# Shaping a minibinder against a Colwellia Rap1a protein

The target was a Rap1a immunity protein domain-containing protein from Colwellia, possibly just one domain of it.

Target sequence: MRNIFLTIISFSLFISSASASYIDGNLLKSMSVAPVSENAHLQFVGYVVGVIDSNKQNNLCVDVPPNELTPLLDIVINYLANNPEKLNASGSDLIVEALIPKYSCTFTPKS

Starting binder, 84 residues: SEEELRRLARRYERAERMVRRNQRIAARLERMLERVPPGSERGNMLLWMLFRANGKAQYYLERMQRFAREYERVAAELAAAASS

This is the structural model for those sequences.
């Protein structure tokens, strides 16, 4: 995982959207369905939080407290389960797509 | 405008720095994970932080592409205006 991640990041400046993401939807989905007690599910949670944290106030208006992440995670989990044809896309793109219908910032200061 | 090009260049550079920062954080976390028992409480915390850093890096890579495309669009508009 580490070597794949570093390799993908090194190539992102050259058309990374054309090749592959270091975490695509297939890997993200497999982490999302792992038992809650397993490291893979913790990896899923951390990754989703990282994407949300980086999207704050730009594309997503997420105002849920950090200790109430379950609704957000459920939205992402259901999106991945219901859109298997999209799983070759980047994991971060899929997380944003899943959350935009309910949490987008659409030129309005209030949701 | 020339100011828009400078603004887009600064945003691109900031996104690139965020990518490199999060890649370095991820690399450090992977090294720390080698010394921690799998499934331990500390190991789970480090894994969470690693994948948070991965998510941030991937997000900023996408933003770099967006700023580069917008930079090229604005530059082309300026070139067209100068030749007319």
């Amino acid at each position: 995982m580490r070597n794949i991640f570093l390799t993908i990041i090194s190539f992102s400046l050259f058309i990374s959207s054309a090749s592959a993401s270091y975490i695509d939807g297939n890997l993200l989905k497999s982490m999302s369905v792992a038992p809650v007690s397993e490291n893979a599910h913790l990896q899923f949670v951390g990754y989703v939080v990282g994407v949300i944290d980086s999207n704050k106030q730009n594309n997503l208006c997420v105002d849920v407290p950090p200790n109430e992440l379950t609704p957000l995670l459920d939205i992402v989990i259901n999106y991945l389960a219901n859109n298997p044809e999209k799983l070759n896309a980047s994991g971060s793109d899929l997380i944003v797509e899943a959350l935009i219908p309910k949490y987008s910032c659409t030129f309005t200061p209030k949701s | 405008s020339e100011e828009e090009l400078r603004r887009l260049a600064r945003r691109y550079e900031r996104a690139e720095r965020m990518v490199r920062r999060n890649q370095r954080i991820a690399a450090r976390l992977e090294r720390m994970l080698e010394r921690v028992p799998p499934g331990s409480e500390r190991g789970n915390m480090l894994l969470w932080m690693l994948f948070r850093a991965n998510g941030k890096a991937q997000y900023y890579l996408e933003r770099m592409q967006r700023f580069a495309r917008e930079y090229e669009r604005v530059a082309a508009e300026l070139a067209a205006a100068a030749s007319s």

The site centered on the target's helical stretch from N39 to N55, flanked by S21 to I23, M31, N58 and S90 to D93. All structures and binding effects here were computed with a model, not measured.

The starting binder, which had no reliable pose on the target, was the first working design. Substitutions always refer to the binder.

## 1. L47Y and R52E

With L47Y and R52E, predicted affinity fell. The pair added an aromatic ring and reversed a charge on the binder's second helix, but neither version docked convincingly, so no contact could explain the drop.

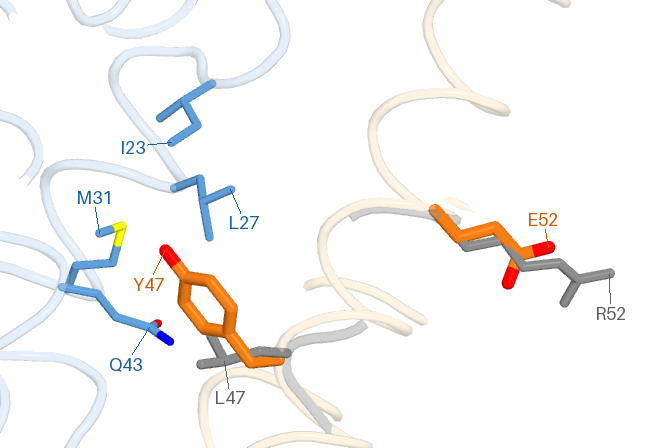
R52E and L47Y near target I23, L27, M31 and Q43, with old side chains gray, new ones orange and target residues blue. The close-ups each come from a single predicted structure, whose polar contacts are dashed; only those that persist from model to model count as bonds in the text.

## 2. R52Q and E62R

The mutant carrying R52Q and E62R was predicted to bind worse. One positive charge went and another replaced an acid farther along the second helix. Placement remained uncertain.

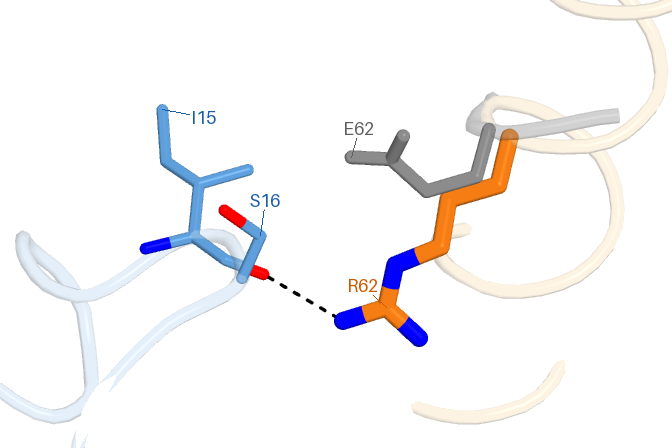
E62R with target I15 and S16.

## 3. Q58H

Q58H was expected to hurt. An imidazole replaced a flexible amide on the second helix, though without a trustworthy pose the cause stayed unclear.

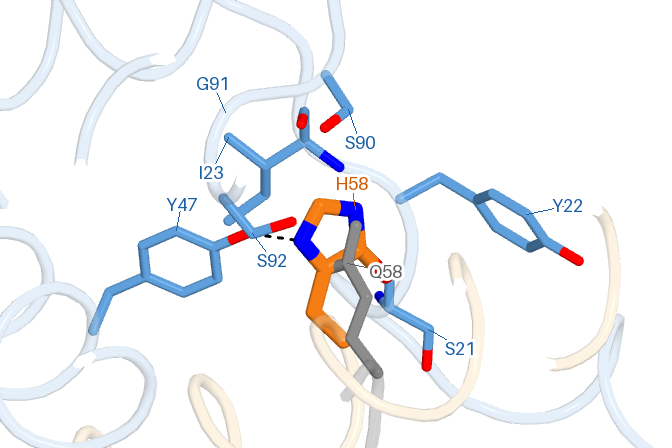
Q58H among target S21 to I23, Y47 and S90 to S92.

## 4. Q23Y and G55K

Q23Y and G55K gave lower predicted affinity. Each helix gained a larger side chain, and the binder still found no dependable position.

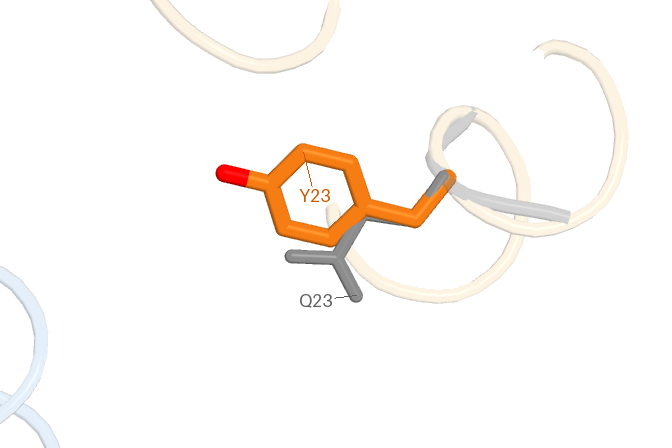
Q23Y, with no target residue close enough to draw.

## 5. R52L and G55A

Combining R52L with G55A made what was expected to be a weaker binder. Both made the second helix more hydrophobic, but the interface remained undefined.

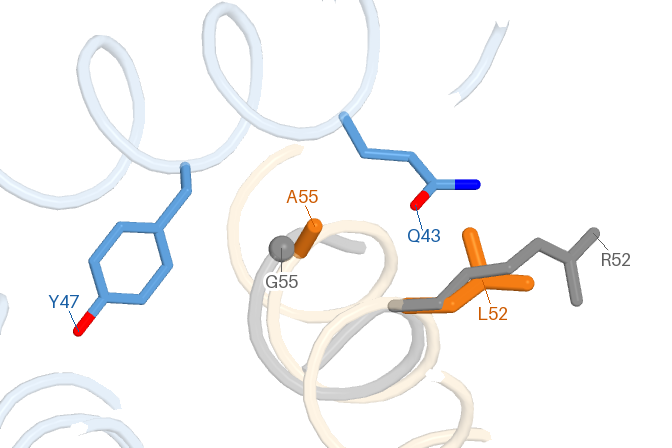
R52L and G55A near target Q43 and Y47.

## 6. L47F and K56P

Predicted affinity fell with L47F and K56P. Proline may have disrupted the second helix, though there was no credible pose to check, and the phenylalanine could have contributed too.

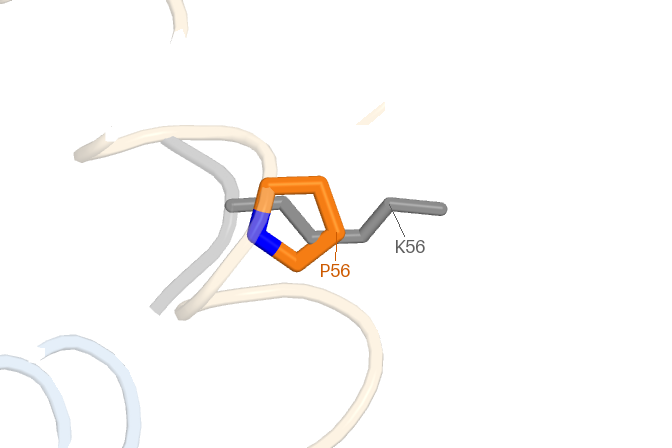
K56P, with no target residue within drawing range.

## 7. Y60N and A80R

With Y60N and A80R, predicted affinity rose, and this mutant became the working design. The binder now had a credible pose, its second helix lying against the site. Yet its N60 only grazed target S54, and its R80 made no lasting contact. Perhaps losing the bulky tyrosine let the helix settle, but the two substitutions were never separated.

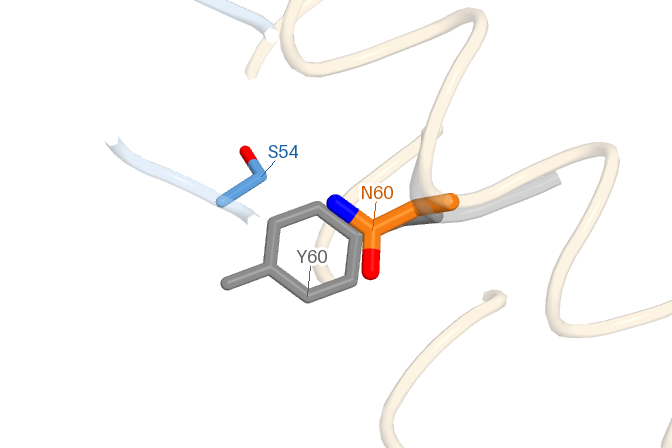
Y60N beside target S54.

## 8. W48F and F51Y

The W48F and F51Y mutant was predicted to bind better, and both substitutions were kept. Binder W48 had rested on target V45, G46 and V49; the smaller phenylalanine held these and also reached L42. Binder F51 had covered target I23, M31, Q43, G46 and Y47, whereas tyrosine retained only Q43 and G46.

The pose shifted, and binder R52 lost its salt bridge to target D53. A better fit of phenylalanine on the aliphatic patch might have outweighed these losses, although neither ring was tested alone.

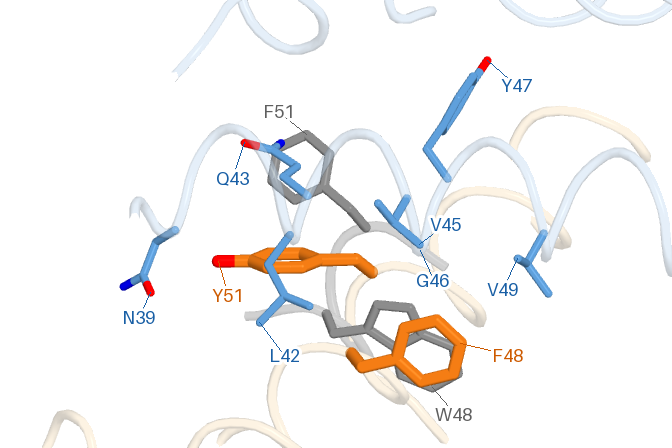
F51Y and W48F against target N39, L42, Q43, V45, G46, Y47 and V49.

## 9. R69F and E72P

R69F and E72P left predicted affinity about the same and were not adopted. Late in the second helix, position 69 had no steady partner either way, and proline lost the glutamate's faint touch on target S12. The pose moved, but these positions seemed peripheral.

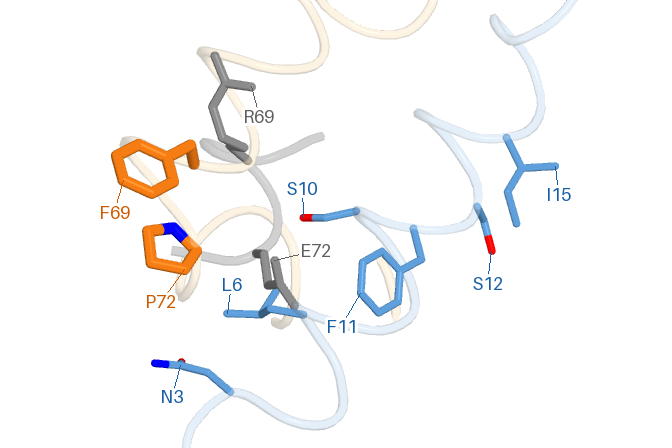
E72P and R69F near target N3, L6, S10 to S12 and I15.

## 10. V19I and L61M

Predicted affinity hardly changed with V19I and L61M, so the working design stayed. The pose shifted, but these conservative swaps, one per helix, made no persistent target contact before or after.

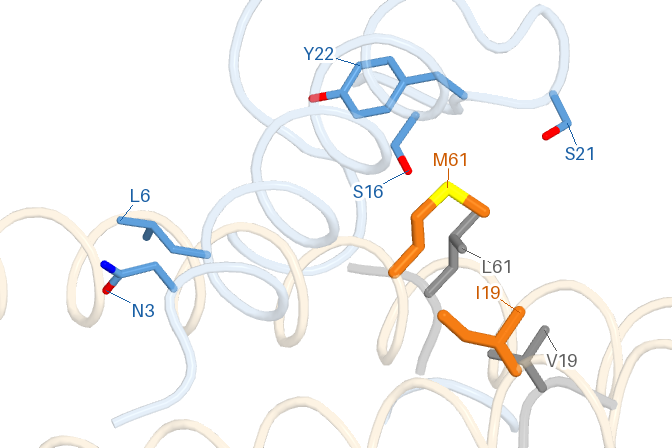
L61M and V19I with target N3, L6, S16, S21 and Y22.

## 11. G55A and E62Q

G55A together with E62Q was expected to hurt. Binder G55 had skimmed target Y47, G50 and V51, and alanine pressed on Y47 and G50. Glutamine kept the hydrogen bonds from binder E62 to target S90 and S92 while removing a like charge near D93.

That looked favorable locally, but binder R66 lost its salt bridge to target D93. This loss, or a methyl group crowding the closely approaching helices, may have been the cost.

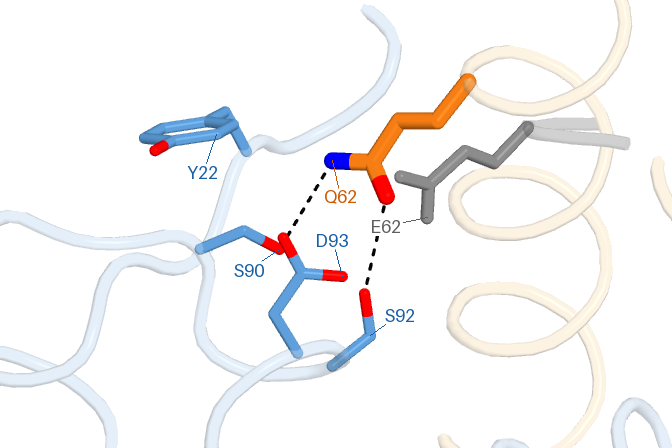
E62Q facing target Y22, S90, S92 and D93.

## 12. Q58I and E62M

The Q58I and E62M mutant was expected to be a far weaker binder, and it no longer docked reliably. Binder Q58 had nestled against target Y22, I23 and Y47, hydrogen bonding to Y47 and the I23 backbone, while binder E62 had bonded to target S90 and S92. Hydrophobic side chains could not replace those bonds, which probably helped fix the helix in register.

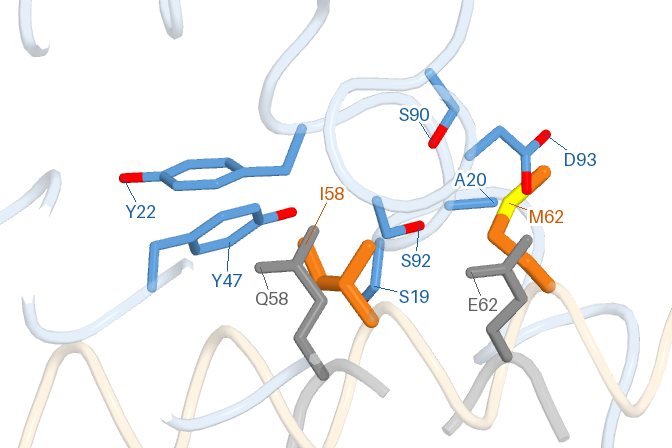
Q58I and E62M near target S19, A20, Y22, Y47, S90, S92 and D93.

## 13. F48Y and Y51D

Predicted affinity fell sharply with F48Y and Y51D, and the pose became unreliable. Binder F48 had covered target L42, V45, G46 and V49, and binder Y51 had lain on Q43 and G46. Target G46, lacking a side chain, offered a flat surface suited to rings. Exchanging one ring for a short carboxylate was the likelier problem, though a hydroxyl on the greasy patch could also have mattered.

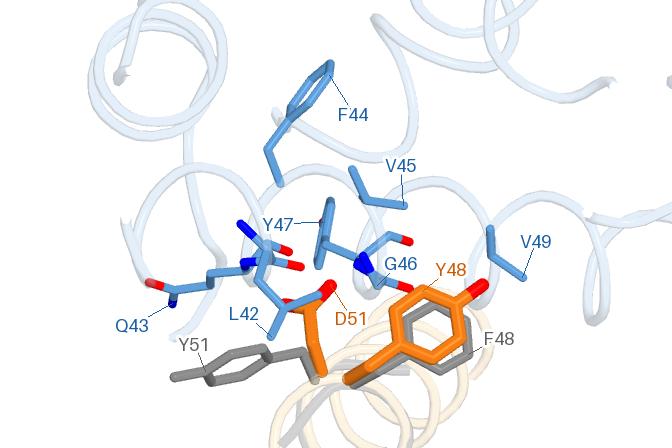
Y51D and F48Y over target L42 to Y47 and V49.

## 14. E72D

E72D made no real difference to predicted affinity and was left behind. The pose shifted and the shorter acid lost the marginal contact with target S12, again suggesting that this contact mattered little.

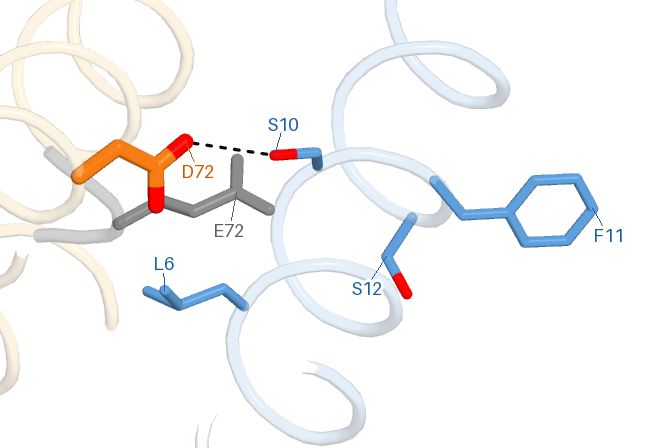
E72D near target L6 and S10 to S12.

## 15. Y12M

With Y12M, predicted affinity was essentially unchanged, and the working design stood. The first-helix tyrosine had just brushed target F11, while methionine found no regular partner. Binder L61 picked up a contact with target A18, to no evident benefit.

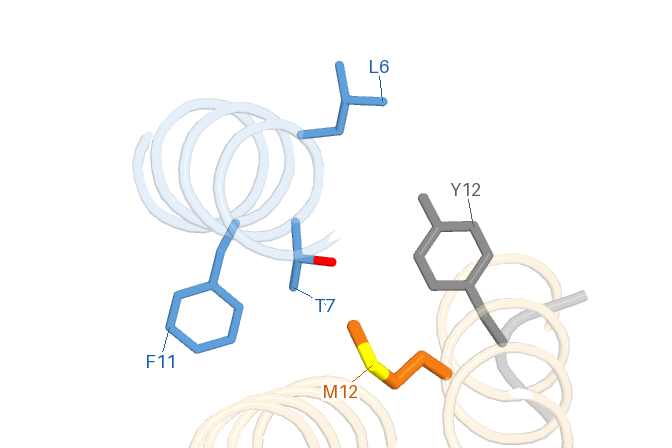
Y12M with target L6, T7 and F11.

## 16. F67L

F67L was expected to help, and it was carried forward. Neither side chain at this second-helix position held a target contact, so the interface did not explain the gain. Leucine may have suited the binder's own helix or packing better.

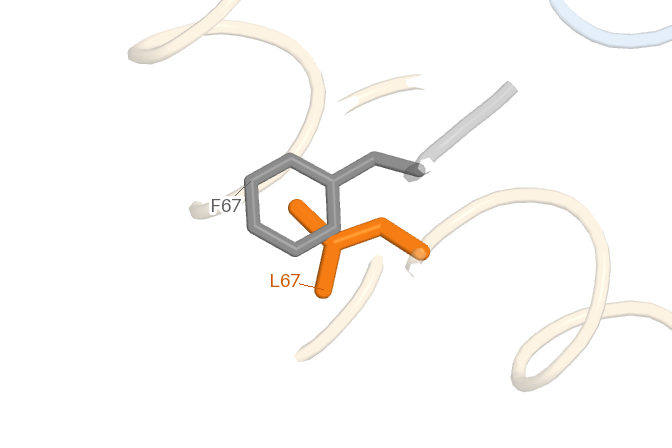
F67L, with no target residue near enough to show.

## 17. G43Y and L61A

Predicted affinity was higher with G43Y and L61A, and both were retained. Early in the second helix, tyrosine lightly touched target N39, where glycine had had no partner. Alanine gave up the leucine's contact with target I15, and binder L47 came to rest on target L42. The helix may have seated better on the hydrophobic patch, but neither substitution could be credited alone.

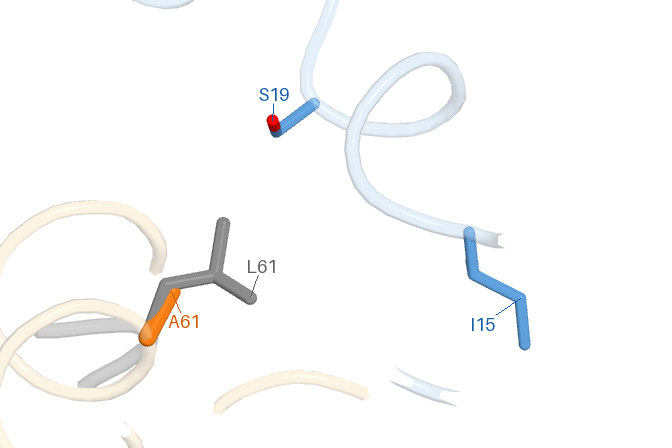
L61A near target I15 and S19.

## The resulting design

Mutant 17 was the best overall, carrying G43Y, W48F, F51Y, Y60N, L61A, F67L and A80R. It had a confidently modelled interface and was predicted to bind far better than the starting design.

Final sequence: SEEELRRLARRYERAERMVRRNQRIAARLERMLERVPPGSERYNMLLFMLYRANGKAQYNAERMQRLAREYERVAAELARAASS

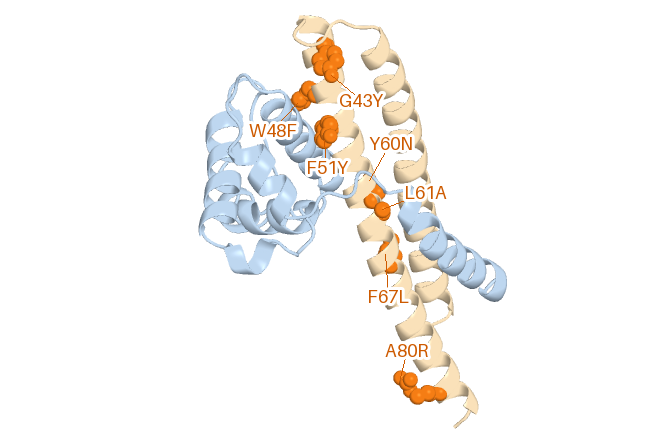
The whole final complex, with the target pale blue, the binder pale orange and side chains differing from the start as orange spheres.

## What the predictions favored

This target favored a helix with a hydrophobic, aromatic patch followed by polar anchors. Binder L47 lay on target N39, L42 and Q43, with binder N44 also against L42. Binder F48 covered target V45, G46 and V49, and binder Y51 covered I23, Q43 and G46. The long side chains of binder R52 and K56 flanked target G50, also reaching V49 and D53 respectively.

Farther along, binder Q58 hydrogen bonded to target Y47 and the I23 backbone, binder Y59 to target N55 and N58, and binder E62 to target S90. Binder R66 supplied a positive partner for target D93. These roles came from the modelled contacts, as Y59 and R66 were never varied.

The predictions thus favored phenylalanine at binder position 48, a ring at 51, glycine at 55 and hydrogen-bonding side chains at 58 and 62. They argued most strongly against making 58 and 62 both hydrophobic, or pairing an acid at 51 with tyrosine at 48. Substitutions at 12, 19, 69 and 72 offered little. Most of this evidence came from paired substitutions, so it supported the combinations more firmly than any single residue.